# Antibody recognition of a helical surface on a halobacterial SCP2 domain

The surface covered by this antibody Fv is formed by helices of its target, an SCP2 domain protein from Halobacteria. It mixes hydrophobic side chains with glutamine, serine and acidic residues.

Target sequence: MSIAFPSEGDEWIEMYGELLDDNDDYTEAGSGWGVGFNGDFVFIIEPDDAYDGDPLYFFLGLEDGSCTDAYQVADPDDEEYGFIFRGPYSNWKRLFQGELGPVDGMMSGEFDIEGDMQKILQYSQAAVEMTETGRDIDTDFEY

Starting Fv: VH: QVQLVESGAEVKKPGSSVKVSCKASGGISKADMYSWVRQAPGRGLEWMGRFIPVLDTTNYAQNFPGRVTITADKSTSTVYMELRSLTSDDTAVYYCAREKILYGMDVWGQGTMVTVSS VL: AIRMTQSPSTLSASVGDRVTITCRASQTVFRKLAWYQQKPGKAPKLLIYDASSLQSGVPSRFSGSGSGTEFTLTISSLQPDDFATYYCQQDDPMIPSTFGQGTRLEIK

Backbone model:
Amino acid sequence: MSIAFPSEGDEWIEMYGELLDDNDDYTEAGSGWGVGFNGDFVFIIEPDDAYDGDPLYFFLGLEDGSCTDAYQVADPDDEEYGFIFRGPYSNWKRLFQGELGPVDGMMSGEFDIEGDMQKILQYSQAAVEMTETGRDIDTDFEY
Amino acid sequence: QVQLVESGAEVKKPGSSVKVSCKASGGISKADMYSWVRQAPGRGLEWMGRFIPVLDTTNYAQNFPGRVTITADKSTSTVYMELRSLTSDDTAVYYCAREKILYGMDVWGQGTMVTVSS
Amino acid sequence: AIRMTQSPSTLSASVGDRVTITCRASQTVFRKLAWYQQKPGKAPKLLIYDASSLQSGVPSRFSGSGSGTEFTLTISSLQPDDFATYYCQQDDPMIPSTFGQGTRLEIK
């Protein structure tokens, strides 16, 4: 059940998408998200001092409390999305280990956000549930 | 070690306005929000409005229709609350409070007594 | 606006008692609920945020529970310093906030 991260990134994001779509708390908190606007995300895991490999890019289709797509992409420019959540590998690790909160990470600059910040703050509970979903994955952080 | 220091007590006549200031030590952080809460003598807490620096916007309680304006001056690290068209029912202590998004109001000013008397 | 209703309005108790104060929201606030303590002449003090998270420096005899529309503040063993008025607050940043009407905790 352990998934290596980042080397098994495809398996990791697919498990994330399945768990998120099955998360009743996310379904409730994410109701309305992506209705009338593009709610799809790209997650960007950047290299840092701990991880000197290539960046990882995850696409997430998010609409009205459902996760409609979750896959790794080679080039995010080939996707249409409304939001980017970008940060170095070590901060993603801290986020999913419970050492960094999603709102705190956005406000401190430890994560870089592109998209409508008012929408993100309106759905702050959905961001919490998305983070909790990632924490539920038995992840083997390689770095 | 954020501290909020409010302006001094005021005595006002009905029909006038009051503007209370709240200076935030360490500056106005975009990671925080700033609320105004009042308390009439012997009464409960009444939220008036908040300033959200990251969005540069405010939202207000519905029970002060058109009477409250909250502003900020980032160069002086000061948040202001102006209450217009005062009546004796507006006699209260006015607090400013820092709130972290999802973490509540953990820092409060000392309170500013505003007395409205004819 | 979301209405926050506390019960009881006044509570008499003795040192050492376990006390419970409830707060009901008119619609779901998820876990966006805070509890405050206030003593006469003083600014309120944050006790609990996110429904159940204990603020730094608050004694562990205080605890919060609940989600959605029903919330409780519990003091497991009442101390003399705990006689005060307690308020709940809905704390969603994107909508107007509201306080409950308060619960005055008195010595019996």
């Amino acid at each position: 059940m352990s998934i290596a991260f980042p080397s098994e990134g495809d398996e990791w994001i697919e498990m994330y998408g399945e768990l998120l779509d099955d998360n009743d708390d996310y379904t409730e908190a994410g109701s309305g998200w992506g209705v009338g606007f593009n709610g799809d995300f790209v997650f960007i895991i950047e290299p840092d001092d701990a991880y000197d490999g290539d960046p990882l890019y995850f696409f997430l289709g998010l609409e009205d409390g459902s996760c409609t797509d979750a896959y790794q992409v080679a080039d995010p420019d080939d996707e249409e999305y409304g939001f980017i959540f970008r940060g170095p590998y070590s901060n993603w690790k801290r986020l999913f280990q419970g050492e960094l909160g999603p709102v705190d990470g956005m406000m401190s600059g430890e994560f870089d956000i592109e998209g409508d910040m008012q929408k993100i703050l309106q759905y702050s509970q959905a961001a919490v549930e998305m983070t909790e979903t990632g924490r539920d994955i038995d992840t083997d952080f390689e770095y | 070690q954020v501290q909020l220091v409010e302006s001094g007590a005021e005595v006002k006549k009905p029909g006038s306005s009051v503007k209370v200031s709240c200076k935030a030590s360490g500056g106005i952080s975009k990671a925080d929000m700033y609320s105004w809460v009042r308390q009439a003598p012997g009464r409960g807490l009444e939220w008036m409005g908040r300033f959200i620096p990251v969005l540069d916007t405010t939202n207000y309680a519905q029970n002060f229709p058109g009477r409250v304006t909250i502003t900020a001056d980032k160069s002086t690290s000061t948040v202001y609350m102006e209450l217009r068209s005062l009546t004796s029912d507006d006699t209260a202590v006015y607090y400013c409070a820092r709130e972290k998004i999802l973490y509540g109001m953990d820092v409060w000013g000392q309170g500013t007594m505003v007395t409205v008397s004819s | 606006a979301i209405r926050m209703t506390q019960s009881p309005s006044t509570l008499s108790a003795s040192v050492g008692d376990r006390v419970t104060i409830t707060c009901r929201a008119s619609q779901t606030v998820f876990r966006k609920l805070a509890w405050y303590q206030q003593k006469p002449g003083k600014a309120p003090k944050l006790l609990i945020y996110d429904a159940s998270s204990l603020q730094s420096g608050v004694p562990s005899r205080f605890s919060g529970s609940g989600s959605g529309t029903e919330f409780t503040l519990t003091i497991s063993s009442l101390q003399p310093d705990d006689f005060a008025t307690y308020y709940c607050q809905q704390d969603d940043p994107m909508i107007p906030s509201t306080f409950g009407q308060g619960t005055r905790l008195e010595i019996k």

Binder residues are labelled VH or VL and numbered sequentially along each chain. All structures and outcomes below are computed predictions, plausible but untested by experiment. Each candidate is made from, and compared with, the best design so far, called the reference.

## 1. VL R31N

VL R31N gives a large predicted loss. In the reference, this CDR-L1 arginine forms a salt bridge with target E129, whereas the candidate has no reliable placement. Asparagine, short and neutral, presumably cannot replace the ion pair.

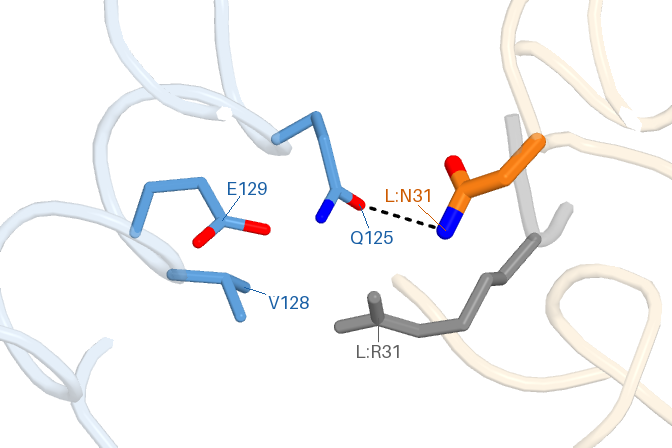
VL R31N beside target Q125, V128 and E129, with the old side chain gray, the new one orange and target residues blue. Here and below, any dashes link polar atoms that lie close in one sampled model; the text counts only contacts that most of the models share.

## 2. VH L102I

VH L102I is predicted to be harmful. The CDR-H3 leucine rests against target V103, and with isoleucine the binding mode becomes uncertain. Since the two are isomers, side-chain shape probably matters here.

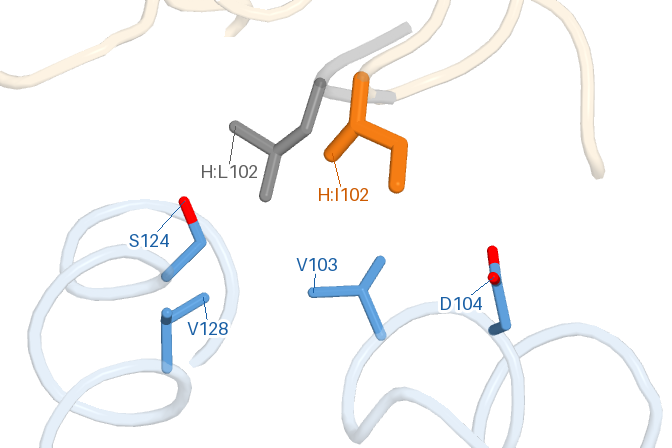
VH L102I with target V103, D104, S124 and V128.

## 3. VH I101T

A predicted loss follows from VH I101T. This CDR-H3 isoleucine also lies against target V103, and the candidate cannot be placed with confidence. Threonine keeps the branching but is smaller and more polar, which may weaken the hydrophobic contact.

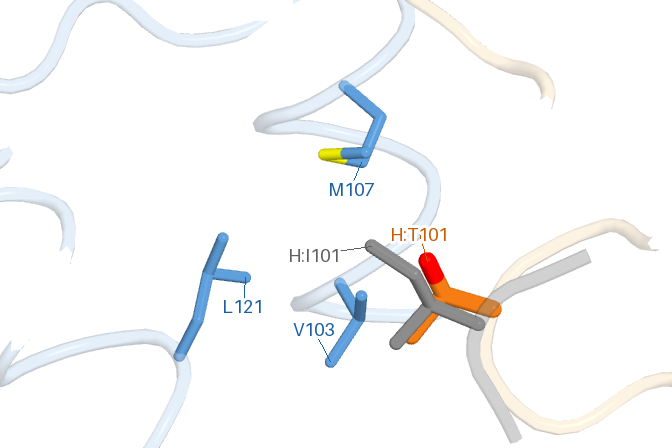
VH I101T near target V103, M107 and L121.

## 4. VL K32M

VL K32M is predicted to be harmless, with no clear gain, so the reference stands. The CDR-L1 lysine hydrogen-bonds to target S124, while methionine only grazes target Q125. That hydrogen bond apparently contributes little overall.

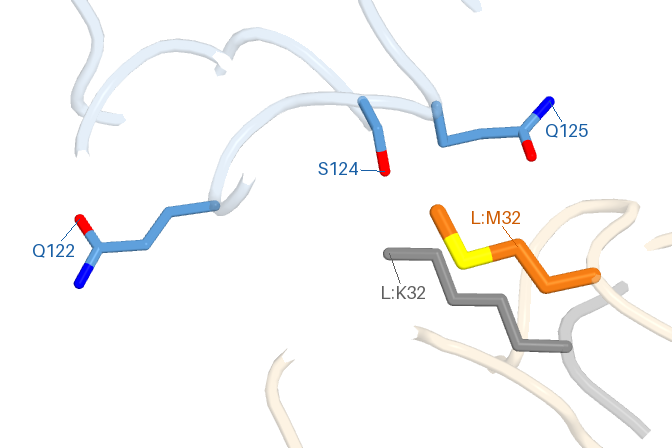
VL K32M with target Q122, S124 and Q125.

## 5. VH L102K

VH L102K is predicted to be severely damaging. Leucine's contact with target V103 gives way to an ill-defined complex. Lysine may sacrifice that packing without making compensating polar contacts.

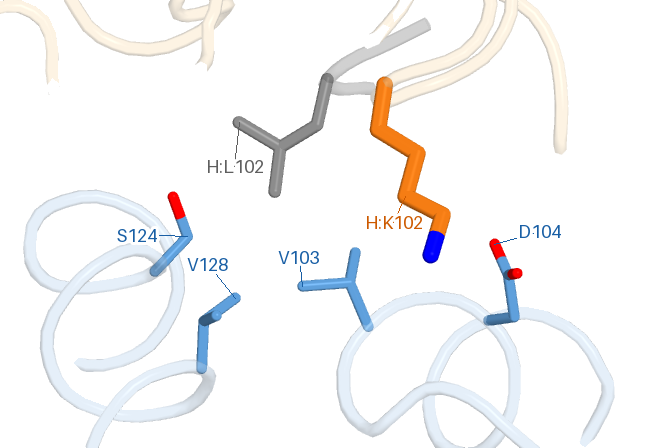
VH L102K among target V103, D104, S124 and V128.

## 6. VL F30V

VL F30V brings a predicted loss. The CDR-L1 phenylalanine lies across target E28, A29 and Q125, but no dependable arrangement emerges with valine. The smaller side chain probably cannot span this patch.

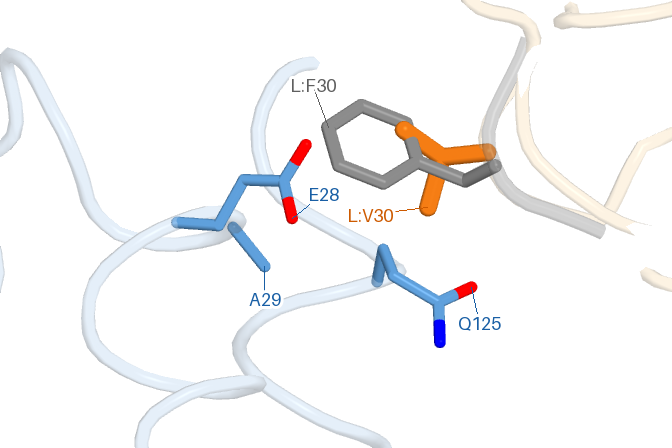
VL F30V, overlaid on the reference pose, with target E28, A29 and Q125.

## 7. VH L55M

For VH L55M, the predicted loss is large. The CDR-H2 leucine nestles against target M117, Q118 and L121, and methionine leaves the docking uncertain. Both are hydrophobic, which suggests that the site also needs a compact, branched shape.

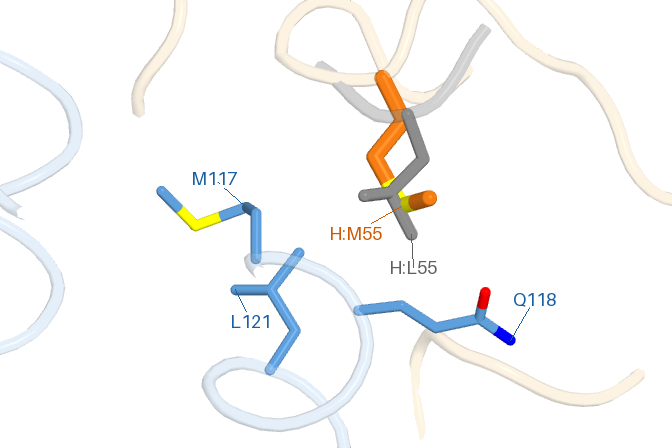
VH L55M beside target M117, Q118 and L121.

## 8. VH L55I

VH L55I is predicted to be tolerated, leaving the design about level, and is not retained. Isoleucine keeps leucine's contacts with target M117, Q118 and L121, while VL K32 gains packing against target Q125. Either branched aliphatic residue seems to suit the site.

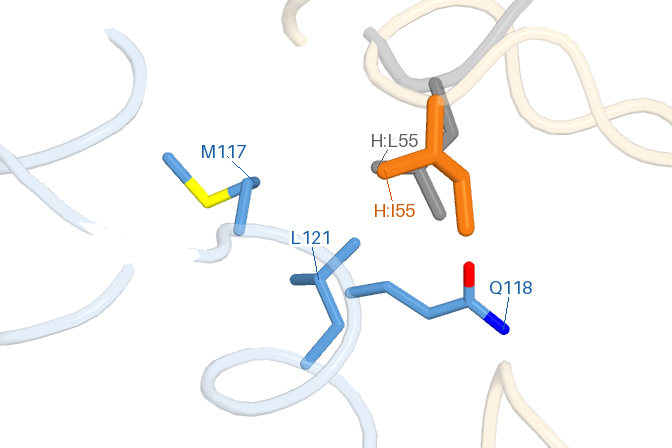
VH L55I with target M117, Q118 and L121.

## 9. VH L55Q + VH Y103W

VH L55Q + VH Y103W is predicted to be very harmful. In the reference, the leucine meets target M117, Q118 and L121, and the CDR-H3 tyrosine leans on and hydrogen-bonds to target D104. The candidate has no convincing placement. Glutamine adds polarity at a largely hydrophobic patch and tryptophan lacks the tyrosine hydroxyl, so either or both could be responsible.

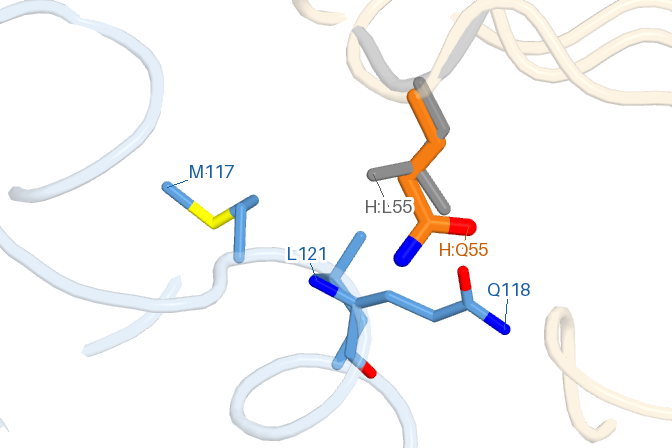
VH L55Q, superposed on the reference pose, with target M117, Q118 and L121.

## 10. VH Y103R

VH Y103R gives a predicted gain and becomes the reference. Tyrosine's hydrogen bond and packing with target D104 are exchanged for a salt bridge to the same aspartate. This charge pairing plausibly explains the gain, although the bridge between VL R31 and target E129 disappears in this model.

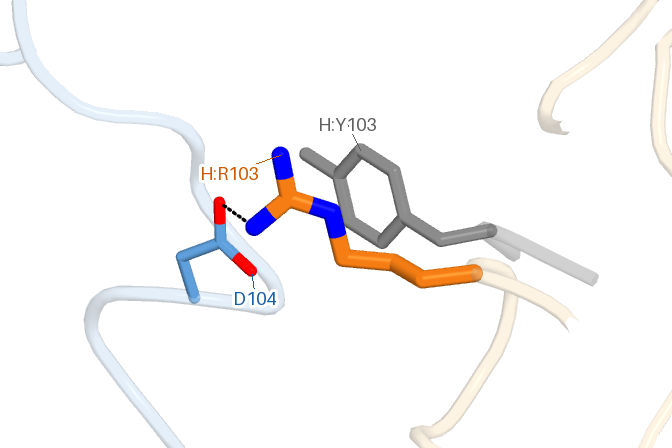
VH Y103R opposite target D104.

## 11. VL M94K

A large predicted loss accompanies VL M94K. The CDR-L3 methionine fits against target Q118, L121 and Q122, whereas lysine yields no trustworthy complex. Placing a charge beside the target leucine is probably costly.

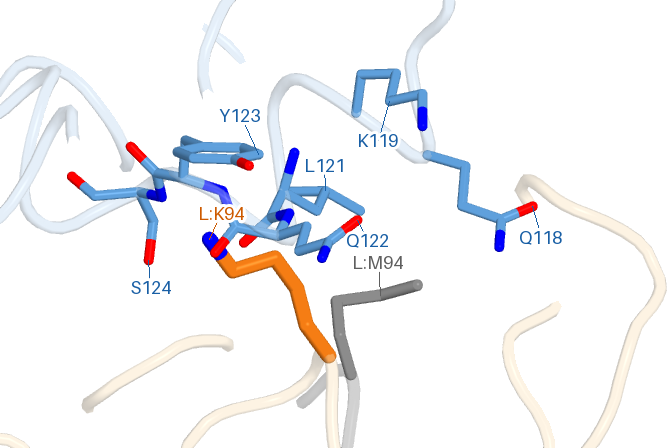
VL M94K, overlaid on the reference pose, with target Q118, L121, Q122 and neighbours.

## 12. VL M94L

VL M94L is predicted to be damaging. Leucine preserves the contacts with target Q118, L121 and Q122, and VH L102 gains packing against target S124. The contacts therefore do not explain the loss, though methionine's flexibility may allow a better fit.

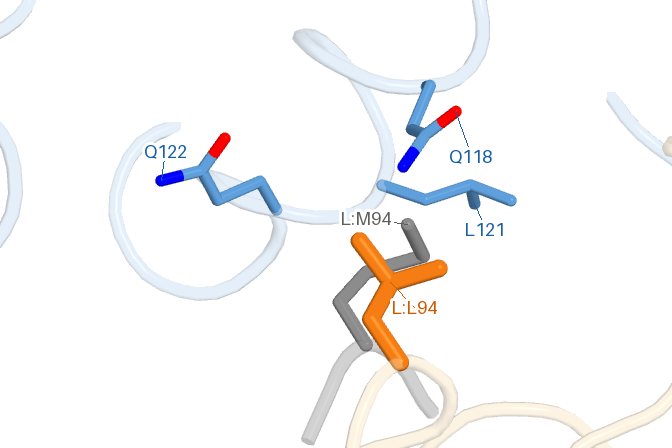
VL M94L beside target Q118, L121 and Q122.

## 13. VL M94Y

VL M94Y is predicted to be strongly harmful. With tyrosine replacing the methionine that meets target Q118, L121 and Q122, the Fv's position is unresolved. A rigid ring may be too bulky here.

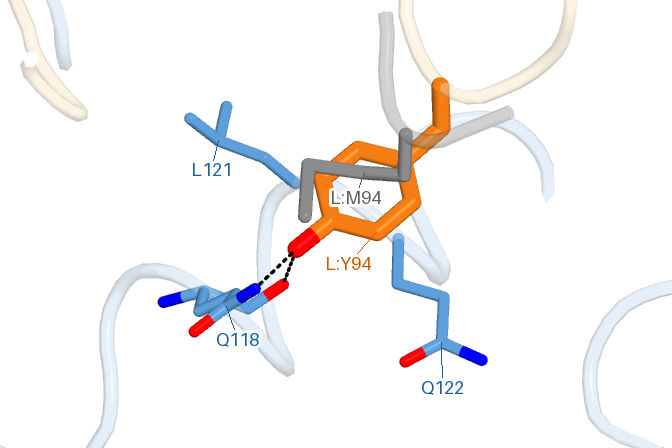
VL M94Y with target Q118, L121 and Q122.

## 14. VL M94R

VL M94R produces a large predicted loss. No reliable arrangement succeeds methionine's packing against target Q118, L121 and Q122. As with lysine, length and flexibility seem insufficient when the side chain ends in a charge.

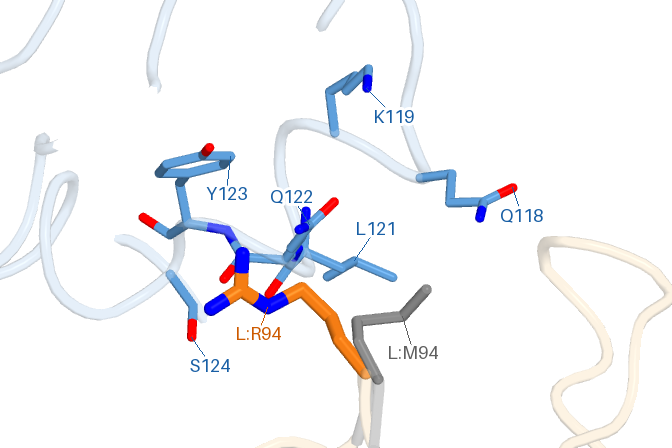
VL M94R, superposed on the reference pose, with target Q118, L121, Q122 and neighbours.

## 15. VH L102R + VL T28N

VH L102R + VL T28N is predicted to be advantageous, and both mutations join VH Y103R in the reference. Beforehand, VH L102 only brushes target V103 and S124. Arginine instead hydrogen-bonds to target S124 and Q125 and lies against Q125 and V128. In CDR-L1, asparagine turns threonine's marginal contact with target E28 into a hydrogen bond.

Arginine's broad guanidinium group may bridge polar partners in a way lysine cannot. However, lysine is tested on a different background, and no candidate isolates either of the present mutations, so the credit cannot be divided.

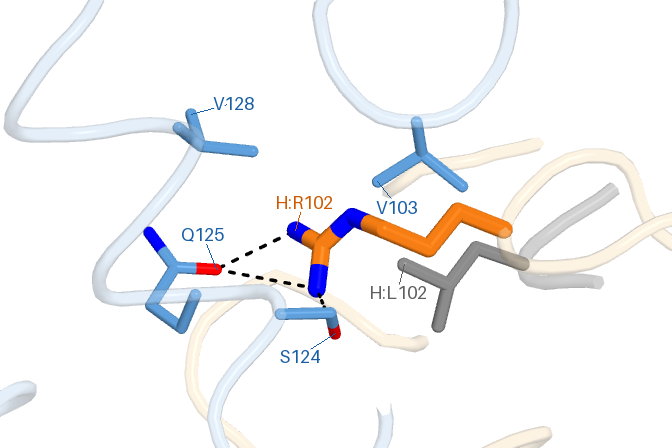
VH L102R with target V103, S124, Q125 and V128.

## 16. VL K32M

On the current reference, VL K32M is predicted to be helpful and is carried forward. Lysine here makes only glancing contact with target Q122, S124 and Q125, and methionine just reaches S124, so direct contacts explain little.

The same mutation is neutral in candidate 4. One interpretation is that, with VH R102 now engaging target S124 and Q125, removing the lysine relieves repulsion between nearby positive charges.

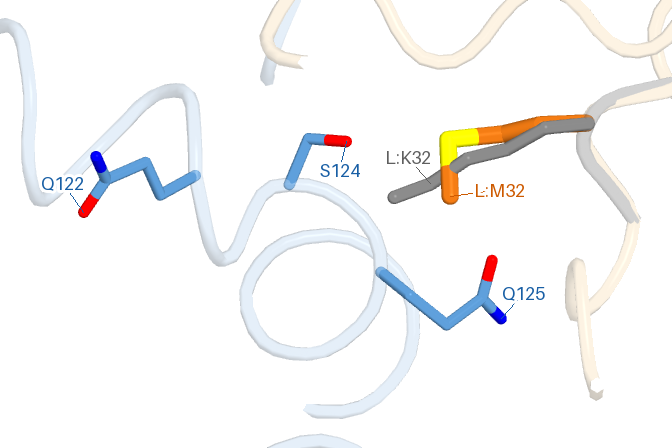
VL K32M near target Q122, S124 and Q125.

## 17. VH L55Y

VH L55Y results in a large predicted loss. Leucine sits against target M117, Q118 and L121, but with tyrosine the Fv adopts a different pose. The tyrosine hydrogen-bonds to the backbone of target M106 and contacts M106, I113 and M117. Its ring probably does not fit the original site, and the new contacts appear not to compensate.

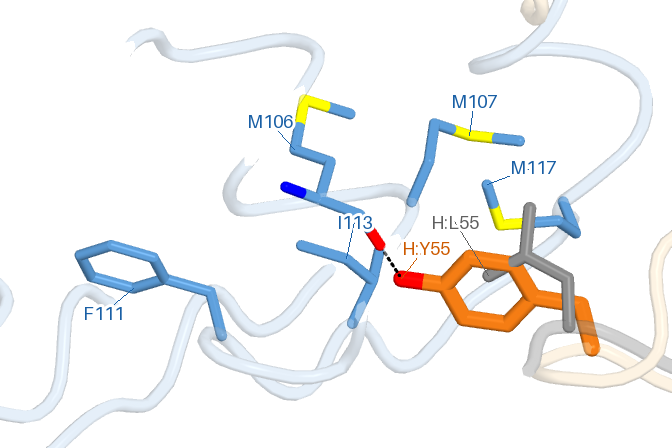
VH L55Y, with the reference binder overlaid on the new pose, beside target M106, M107, F111, I113 and M117.

## The final design and what the target favors

Candidate 16 is the best design, a large predicted gain over the start, with a confidently modelled interface. It carries VH L102R + VH Y103R + VL T28N + VL K32M.

Final Fv: VH: QVQLVESGAEVKKPGSSVKVSCKASGGISKADMYSWVRQAPGRGLEWMGRFIPVLDTTNYAQNFPGRVTITADKSTSTVYMELRSLTSDDTAVYYCAREKIRRGMDVWGQGTMVTVSS VL: AIRMTQSPSTLSASVGDRVTITCRASQNVFRMLAWYQQKPGKAPKLLIYDASSLQSGVPSRFSGSGSGTEFTLTISSLQPDDFATYYCQQDDPMIPSTFGQGTRLEIK

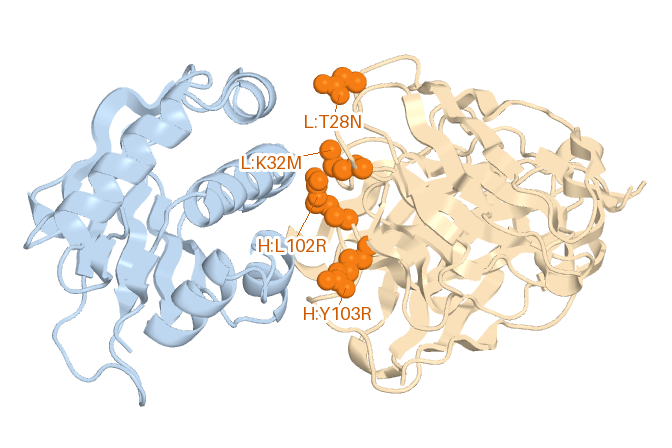
The final complex, with the target pale blue, the binder pale orange and side chains that differ from the start as orange spheres.

The predictions favor closely fitted hydrophobic contacts. VH I101 covers target V103, M107 and L121, with VH A31 and VH V54 also meeting M107. Around target Q118 and L121, VH 55 suits leucine or isoleucine, and VL 94 prefers methionine to every replacement tried. VL 30 does better with phenylalanine than with valine.

Around these contacts, the predictions favor arginines facing carboxylates: VH R103 at target D104, and VL R31 at target E129, a bridge present again in the final model. Hydrogen-bond donors VH R102 and VL N28 are favored as a pair, and alongside them VL 32 is better as methionine than as lysine.

The predictions argue against methionine or tyrosine at VH 55, threonine at VH 101, isoleucine or lysine at VH 102, asparagine at VL 31, and positive charge or an aromatic ring at VL 94. Positive charge appears useful only where it reaches a suitable partner, and hydrophobic side chains only where their shape fits.